A nanobody against a Streptomyces peptidoglycan binding-like domain

The target was a peptidoglycan binding-like domain-containing protein from Streptomyces, or possibly one domain of it.

Target sequence: MTYRSHLAAVLTTVALVGGTLATAGPAQAAPNVPNISKGSGNRAGVLCVQRGVNNWAQRTGQGRPLVEDKLFGSKTEAWVKKFQRASRLSVDGIVGKNTGNSILDNLTNDGTWRSACYGYIPSTRR

Starting nanobody: EVQLVESGGGLVQAGGSLRLSCVASGITISDDSMAWYRQPPGNERDWVATIYDDDTMYADSVKGRFTVSRDNAKNTLYLQMNSLEPEDTATYYCWDDNNKIWGQGTLVTVSS

Structure prediction before any mutation:
């Protein structure tokens, strides 16, 4: 096998545990995605925001107000603010980690979308 | 009757490449959210990649090595897998998120 053995020999400073705790390879950290707001070039992230807001709006009787066009314009900003207010978040139109958490929560029962979006929007989820 | 049928799996050496195909019948997939999942031996099915419209999204473990695409004329979804590693060994499944249909899977084995 490879440099890994070599490197592991170096790191086997913990060698006393045969069952090394599984290279507790660093616990999977939340993705480090920058905030998403009006004018963002993160097309996949914007799509995820739009879909999460639409899912919330639909569940709360407001239809699906956003075209999922991957363009964070004024309408997307306005609906992010509505979503933030309903979610008791800071109402700033900016998708940071707290808003991103709520967006992912609204993608959970949406087939592939929570998994796909996880790495493209800011969050503290794992 | 709606079906997704995967093919292109097989045994490959580490560092090698494979292209998986998923042919859809009974539906047109051009407008659908389509995805690849994989199930490593003894593990749960994990998301790999999604294509929707002209956007693609990838699990961190495959970014830069795998490419999802589709050919609307052939009603076929593809997964190009490069720089394969033993950890990529799994049964790969095609998923149509709009119709909620799984394919039957194709086995990829990456040997060192």
């Amino acid at each position: 096998m490879t440099y890994r053995s070599h490197l592991a020999a170096v790191l086997t400073t913990v060698a006393l545990v045969g069952g090394t705790l599984a290279t507790a390879g660093p616990a999977q950290a939340a993705p480090n995605v920058p905030n998403i707001s009006k004018g963002s070039g993160n097309r996949a992230g914007v799509l995820c925001v739009q879909r999460g807001v639409n899912n919330w709006a639909q569940r709360t009787g407001q239809g699906r107000p956003l075209v999922e066009d991957k363009l964070f314009g004024s309408k997307t900003e306005a609906w992010v603010k509505k979503f933030q207010r309903a979610s008791r978040l800071s109402v700033d139109g900016i998708v940071g980690k707290n808003t991103g958490n709520s967006i992912l929560d609204n993608l959970t029962n949406d087939g592939t979308w929570r998994s796909a979006c996880y790495g493209y929007i800011p969050s503290t989820r794992r | 009757e709606v079906q997704l049928v995967e093919s292109g799996g097989g045994l490959v050496q580490a560092g090698g490449s494979l292209r998986l195909s998923c042919v859809a019948s009974g539906i047109t997939i051009s407008d659908d959210s389509m995805a690849w999942y994989r199930q490593p031996p003894g593990n749960e099915r994990d998301w790999v990649a999604t294509i929707y419209d002209d956007d693609t999204m990838y699990a961190d473990s495959v970014k830069g090595r795998f490419t999802v695409s589709r050919d609307n004329a052939k009603n076929t979804l593809y997964l190009q897998m490069n720089s394969l590693e033993p950890e990529d060994t799994a049964t790969y499944y095609c998923w149509d998120d709009n119709n909620k249909i799984w394919g039957q899977g194709t086995l990829v084995t990456v040997s060192s």

The target's site combined helical residues R43, A44, L47, T112, W113, S115 and A116 with loop residues K70, D110, G111 and Y120. The nanobody met it through CDR2, with contributions from CDR1, CDR3 and framework residues Y37 and W47. Numbering is sequential along each chain, not by an antibody scheme. All structures and binding effects here were computed, not measured, and may be mistaken.

Under the D53M swap in CDR2, interaction with the target was predicted to be strongly disfavoured. The aspartate had formed a salt bridge with target K70, which neutral methionine cannot make. That loss may explain why no reliable pose emerged.

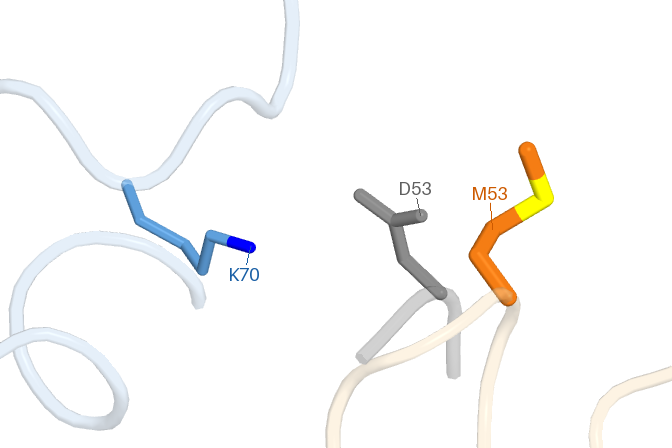
D53M beside target K70, with the old side chain gray, the new one orange and target residues blue. Here and below, any dashes link polar atoms that lie close in one sampled model; some don't hold up in repeat predictions, and the text doesn't count them.

The variant combining S33N, Y52G and T56K was predicted to be far less able to bind. S33 in CDR1 had rested on target W113, Y52 in CDR2 on L47 and W113, and T56 had only grazed Y120. Removing the tyrosine ring plausibly left a hole, but with simultaneous swaps and no settled pose, the cause was uncertain.

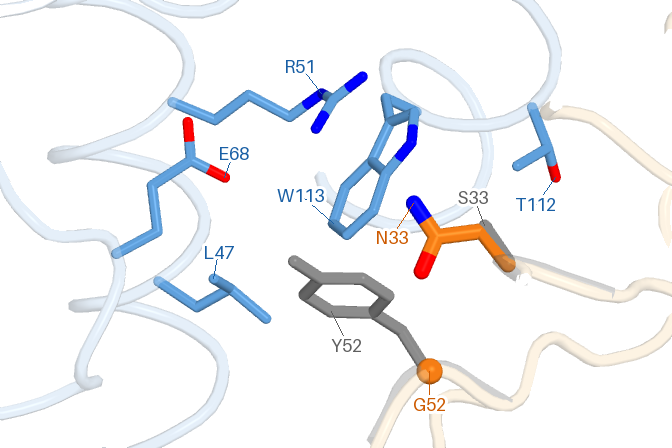
S33N and Y52G overlaid on the earlier pose, near target L47, T112 and W113.

Computed affinity following M57F in CDR2 came out about unchanged. Phenylalanine kept methionine's contacts with target A44, W113, A116 and Y120, although both it and binder Y52 lost touch with L47. This largely hydrophobic patch apparently accepted a ring without net gain, so the starting design remained the running best.

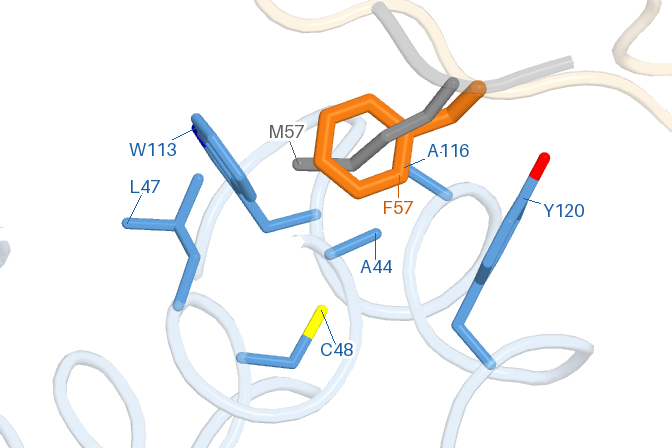
M57F among target A44, L47, W113, A116 and Y120.

D97S in CDR3 seemed to leave predicted affinity far lower. The aspartate had sat near the like-charged target D110, but it also lay against G111 and T112 and hydrogen bonded to the T112 backbone. Serine gave no dependable pose, suggesting that those contacts outweighed any repulsion.

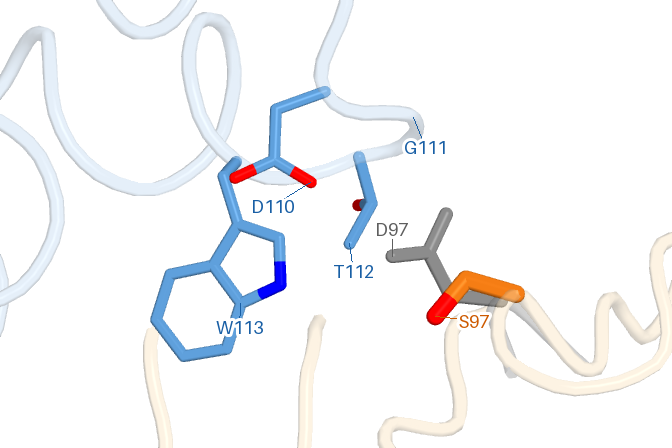
D97S overlaid on the earlier pose, near target D110, G111, T112 and W113.

Against the running best, D55R in CDR2 was predicted to be far worse. D55 had leaned on target K70 and paired with its charge. Arginine presumably brought repulsion from K70 and nearby R43, and the nanobody could no longer be placed with confidence.

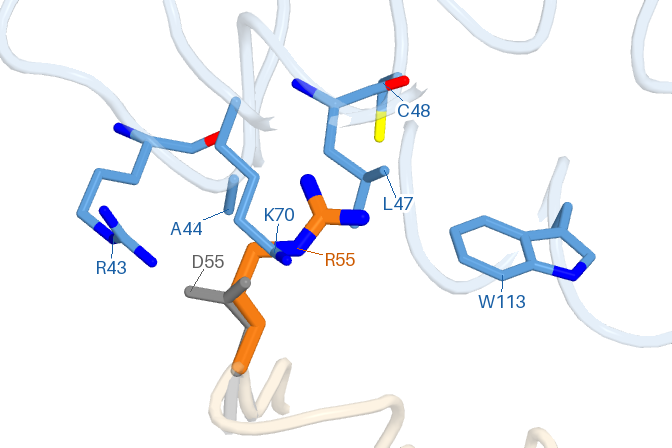
D55R overlaid on the earlier pose, near target R43, L47 and K70.

With D54Y in CDR2, the modelled interaction was disfavoured. The aspartate had made no steady target contact and the variant's pose was uncertain, so the contacts offered no explanation. Losing an acid near a basic patch was one possibility.

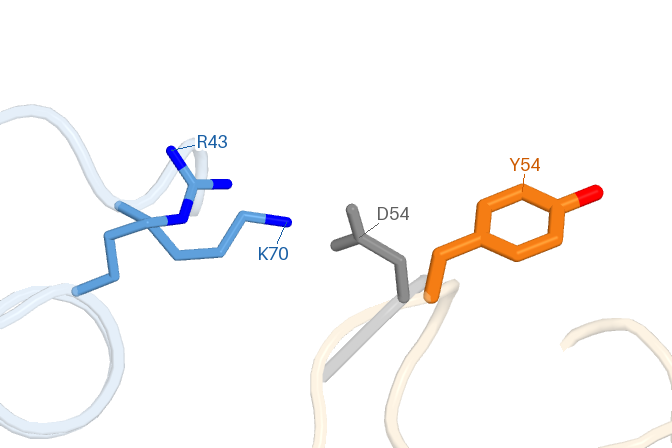
D54Y near target R43 and K70.

The T56W variant was predicted to be better able to bind, and it became the running best. Threonine had brushed target Y120, whereas tryptophan made no steady target contact, and binder S33 eased away from W113. In this model D55 paired with R43 instead of K70, and D97 also hydrogen bonded to W113. The benefit was probably indirect, perhaps through the shape of CDR2.

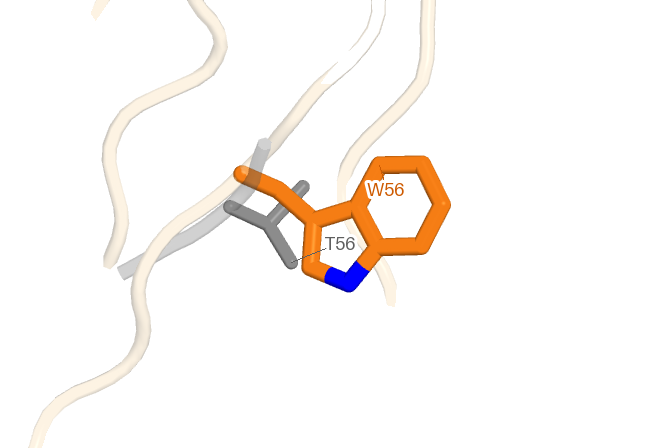
T56W, with no target residue close enough to be drawn.

Predicted affinity after adding D55F turned out about the same, so the swap was not kept. Phenylalanine gave up the salt bridge to target R43 and spread across R43, A44, L47 and K70, whose long basic side chains also offer nonpolar surface. Meanwhile binder D53 lost its bridge to K70, and M57 its contact with W113. The new packing may simply have balanced those losses.

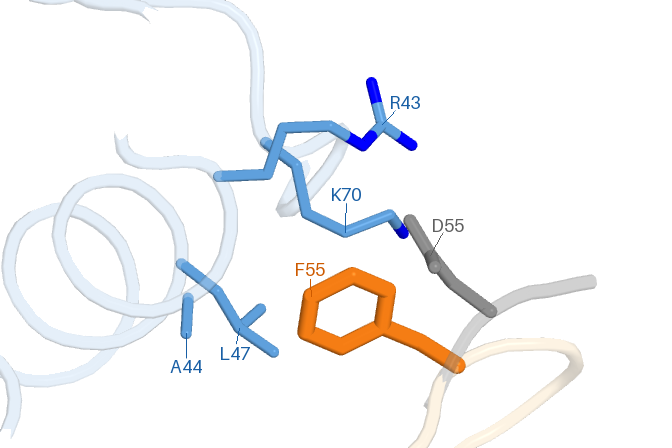
D55F against target R43, A44, L47 and K70.

Together, T50N, D55N and D97E appeared to leave computed affinity far lower, with no reliable pose. T50 in CDR2 had hydrogen bonded to target T112, D55 had paired with R43, and D97 had bonded to the T112 backbone and W113. Even modest changes in charge or reach can break such geometry, though no single swap could be blamed.

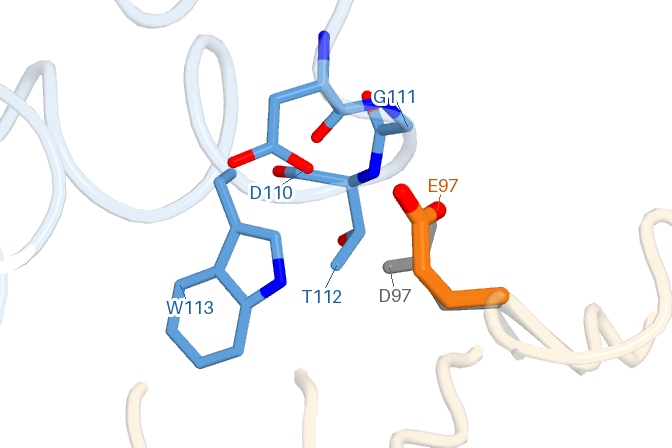
D97E overlaid on the earlier pose, near target D110, G111, T112 and W113.

Relative to the running best, Y52I, D53E and Y58V were jointly predicted to be much worse, and the binding mode was unresolved. Isoleucine offered target L47 and W113 less surface than tyrosine, and glutamate lengthened the acid facing K70. Y58 in CDR2 had held Y120 through a backbone hydrogen bond, which valine could in principle retain. Their separate effects were unknown.

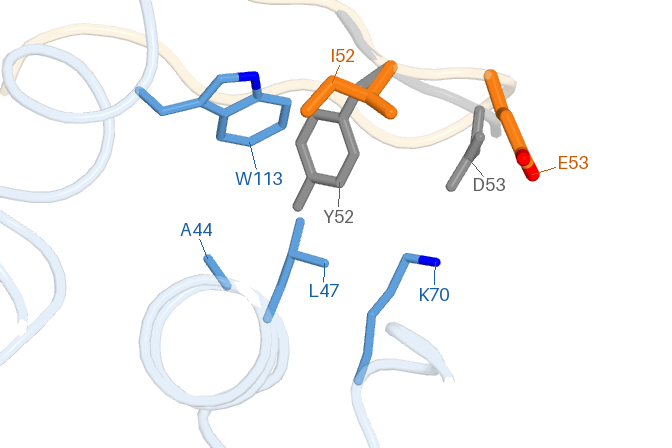
Y52I and D53E overlaid on the earlier pose, near target L47, K70 and W113.

Under T50S, D53N and Y58L, interaction was expected to be heavily disfavoured, and no clear pose was found. Serine kept a hydroxyl for target T112, and leucine left the backbone available to Y120, but asparagine removed the charge facing K70. That made D53N a suspect, in keeping with D53M, without isolating it.

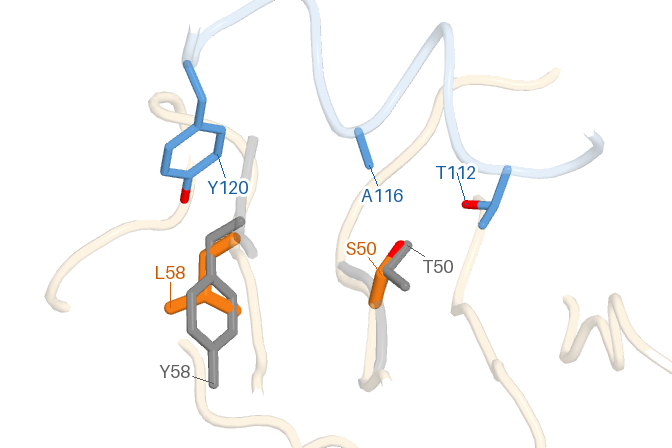
T50S and Y58L overlaid on the earlier pose, near target T112, A116 and Y120.

M57F, now made alongside W56, was predicted to leave the nanobody far less able to bind. The ring touched target A44, W113, A116 and Y120 just as methionine had. Binder T50 gained packing against T112, while D55 lost its salt bridge to R43. These changes hardly explained so large a drop, but a previously neutral swap evidently depended on its neighbours.

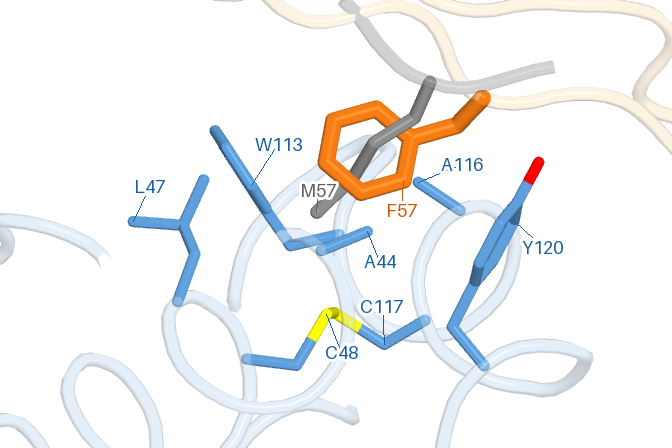
M57F among target A44, L47, W113, A116 and Y120.

Modelled affinity following Y52N came out far lower. Small, polar asparagine replaced the ring lying against target L47 and W113, and the pose became unreliable. As a lone swap, it was the clearest sign that this position needed broad, probably aromatic, packing.

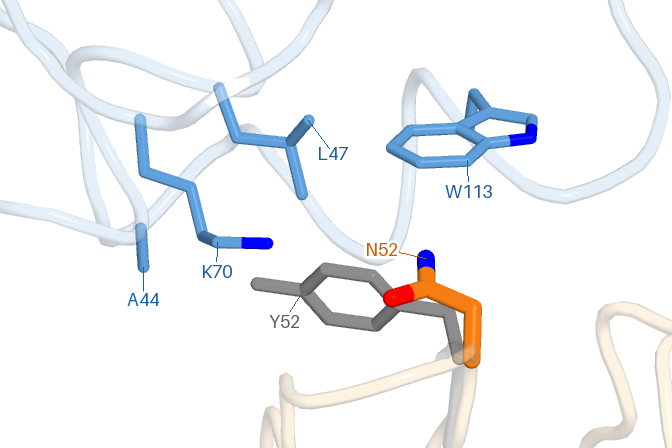
Y52N near target A44, L47, K70 and W113.

Y52E, D53A and D55Q together seemed to leave predicted affinity much lower, without a credible pose. They put a charge against hydrophobic target L47 and W113 and removed the acids paired with K70 and R43. Any of these could have contributed.

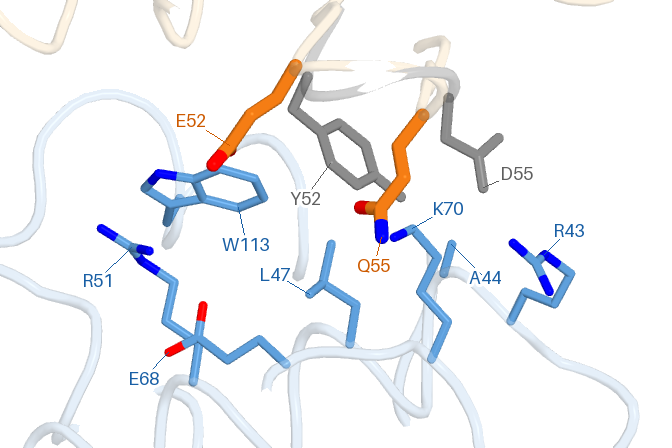
D55Q and Y52E overlaid on the earlier pose, near target R43, L47, K70 and W113.

Compared with the running best, the T50S, Y52R and D97L variant was computed to be far worse and could not be placed reliably. Besides trimming the residue bonded to target T112, it exchanged the ring on L47 and W113 for a positive charge. Leucine removed the like charge near D110, but its side chain could not hydrogen bond as D97 had. The losses could not be apportioned.

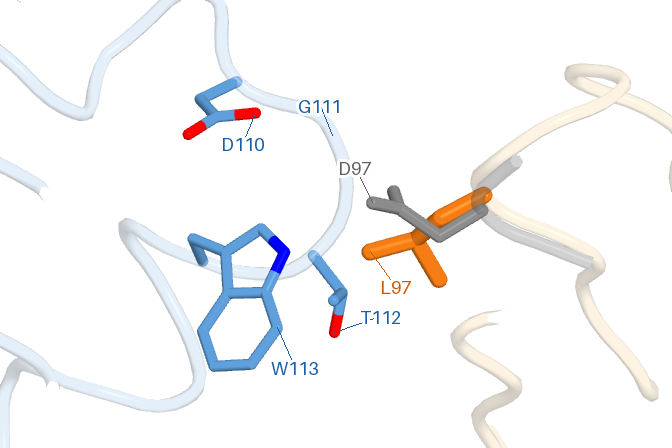
D97L overlaid on the earlier pose, near target D110, G111, T112 and W113.

With D53A, D54E and D55S, the predicted interaction was strongly disfavoured, and the pose was left in doubt. The salt bridges to target K70 and R43 lost their acids, with no large side chain to pack in their place. Keeping a charge at 54, which had only skimmed K70, apparently did not compensate.

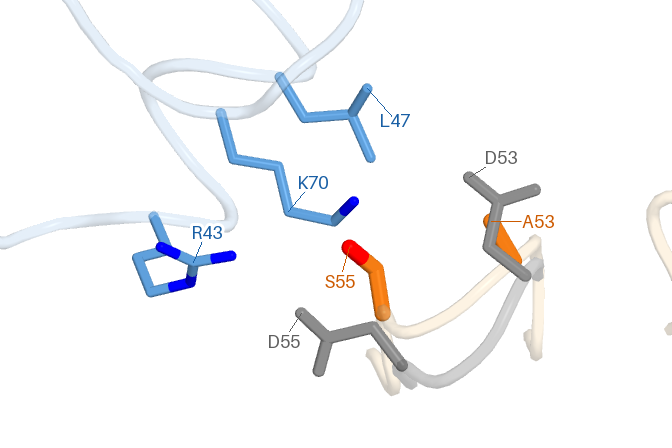
D55S and D53A near target R43, L47 and K70.

The variant combining S33A, D55F and M57F was predicted to be better able to bind, and it became the running best. The pose shifted. A33 settled against target W113, which serine had scarcely reached, F55 covered R43, A44, L47 and K70, and F57 kept the contacts with A44, W113, A116 and Y120. Binder T50 gained packing on T112 and A116, and D54 now paired with R43. The backbone hydrogen bond to Y120 came from W56 instead of Y58. Neither phenylalanine had helped alone and S33A was never isolated, so the credit belonged to the combination.

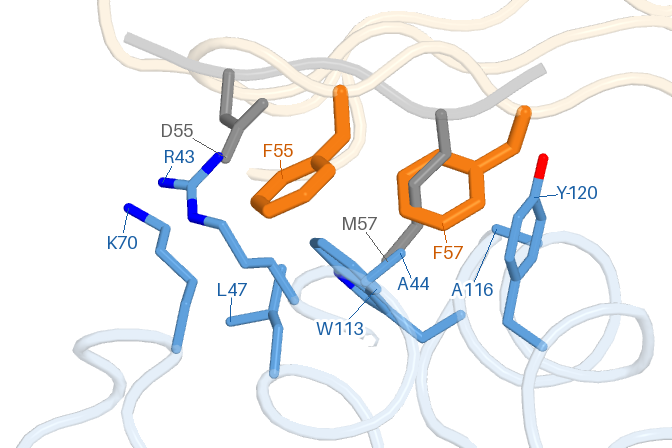
M57F and D55F against target R43, A44, L47, K70, W113, A116 and Y120.

That design, carrying S33A, D55F, T56W and M57F, was the overall best. It was predicted to bind far better than the starting nanobody, although its modelled interface was only moderately confident.

Final nanobody: EVQLVESGGGLVQAGGSLRLSCVASGITISDDAMAWYRQPPGNERDWVATIYDDFWFYADSVKGRFTVSRDNAKNTLYLQMNSLEPEDTATYYCWDDNNKIWGQGTLVTVSS

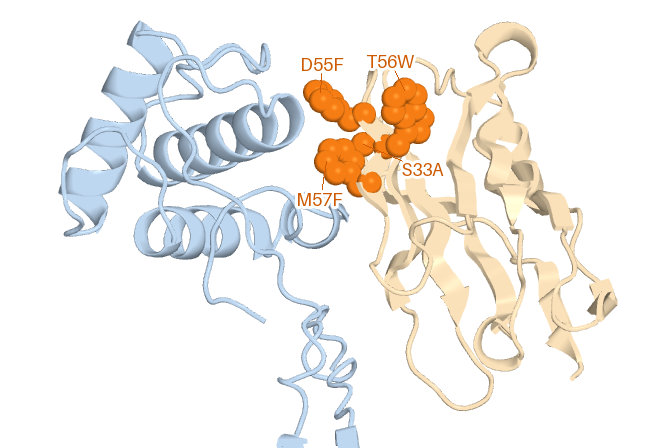
The whole final complex, with the target pale blue, the binder pale orange and the changed side chains as orange spheres.

For this target, the predictions favoured a hydrophobic centre with polar anchors around it. They favoured tyrosine at binder position 52, against target L47 and W113, and aspartates at 53 and 54, facing K70 and R43. Aspartate was also preferred at 97, bonding to T112 and W113 despite nearby D110. W47 and T50 held T112 and A116 in the final model, though neither was tested alone. Tryptophan at 56 helped, apparently indirectly, and phenylalanines at 55 and 57 paid off only when introduced together with alanine at 33.

The predictions argued against small or charged residues at 52, removing the acids at 53, 54 or 97, and placing a positive charge at 55. They also cautioned against assuming that a swap tolerated in one version of CDR2 would be tolerated in another.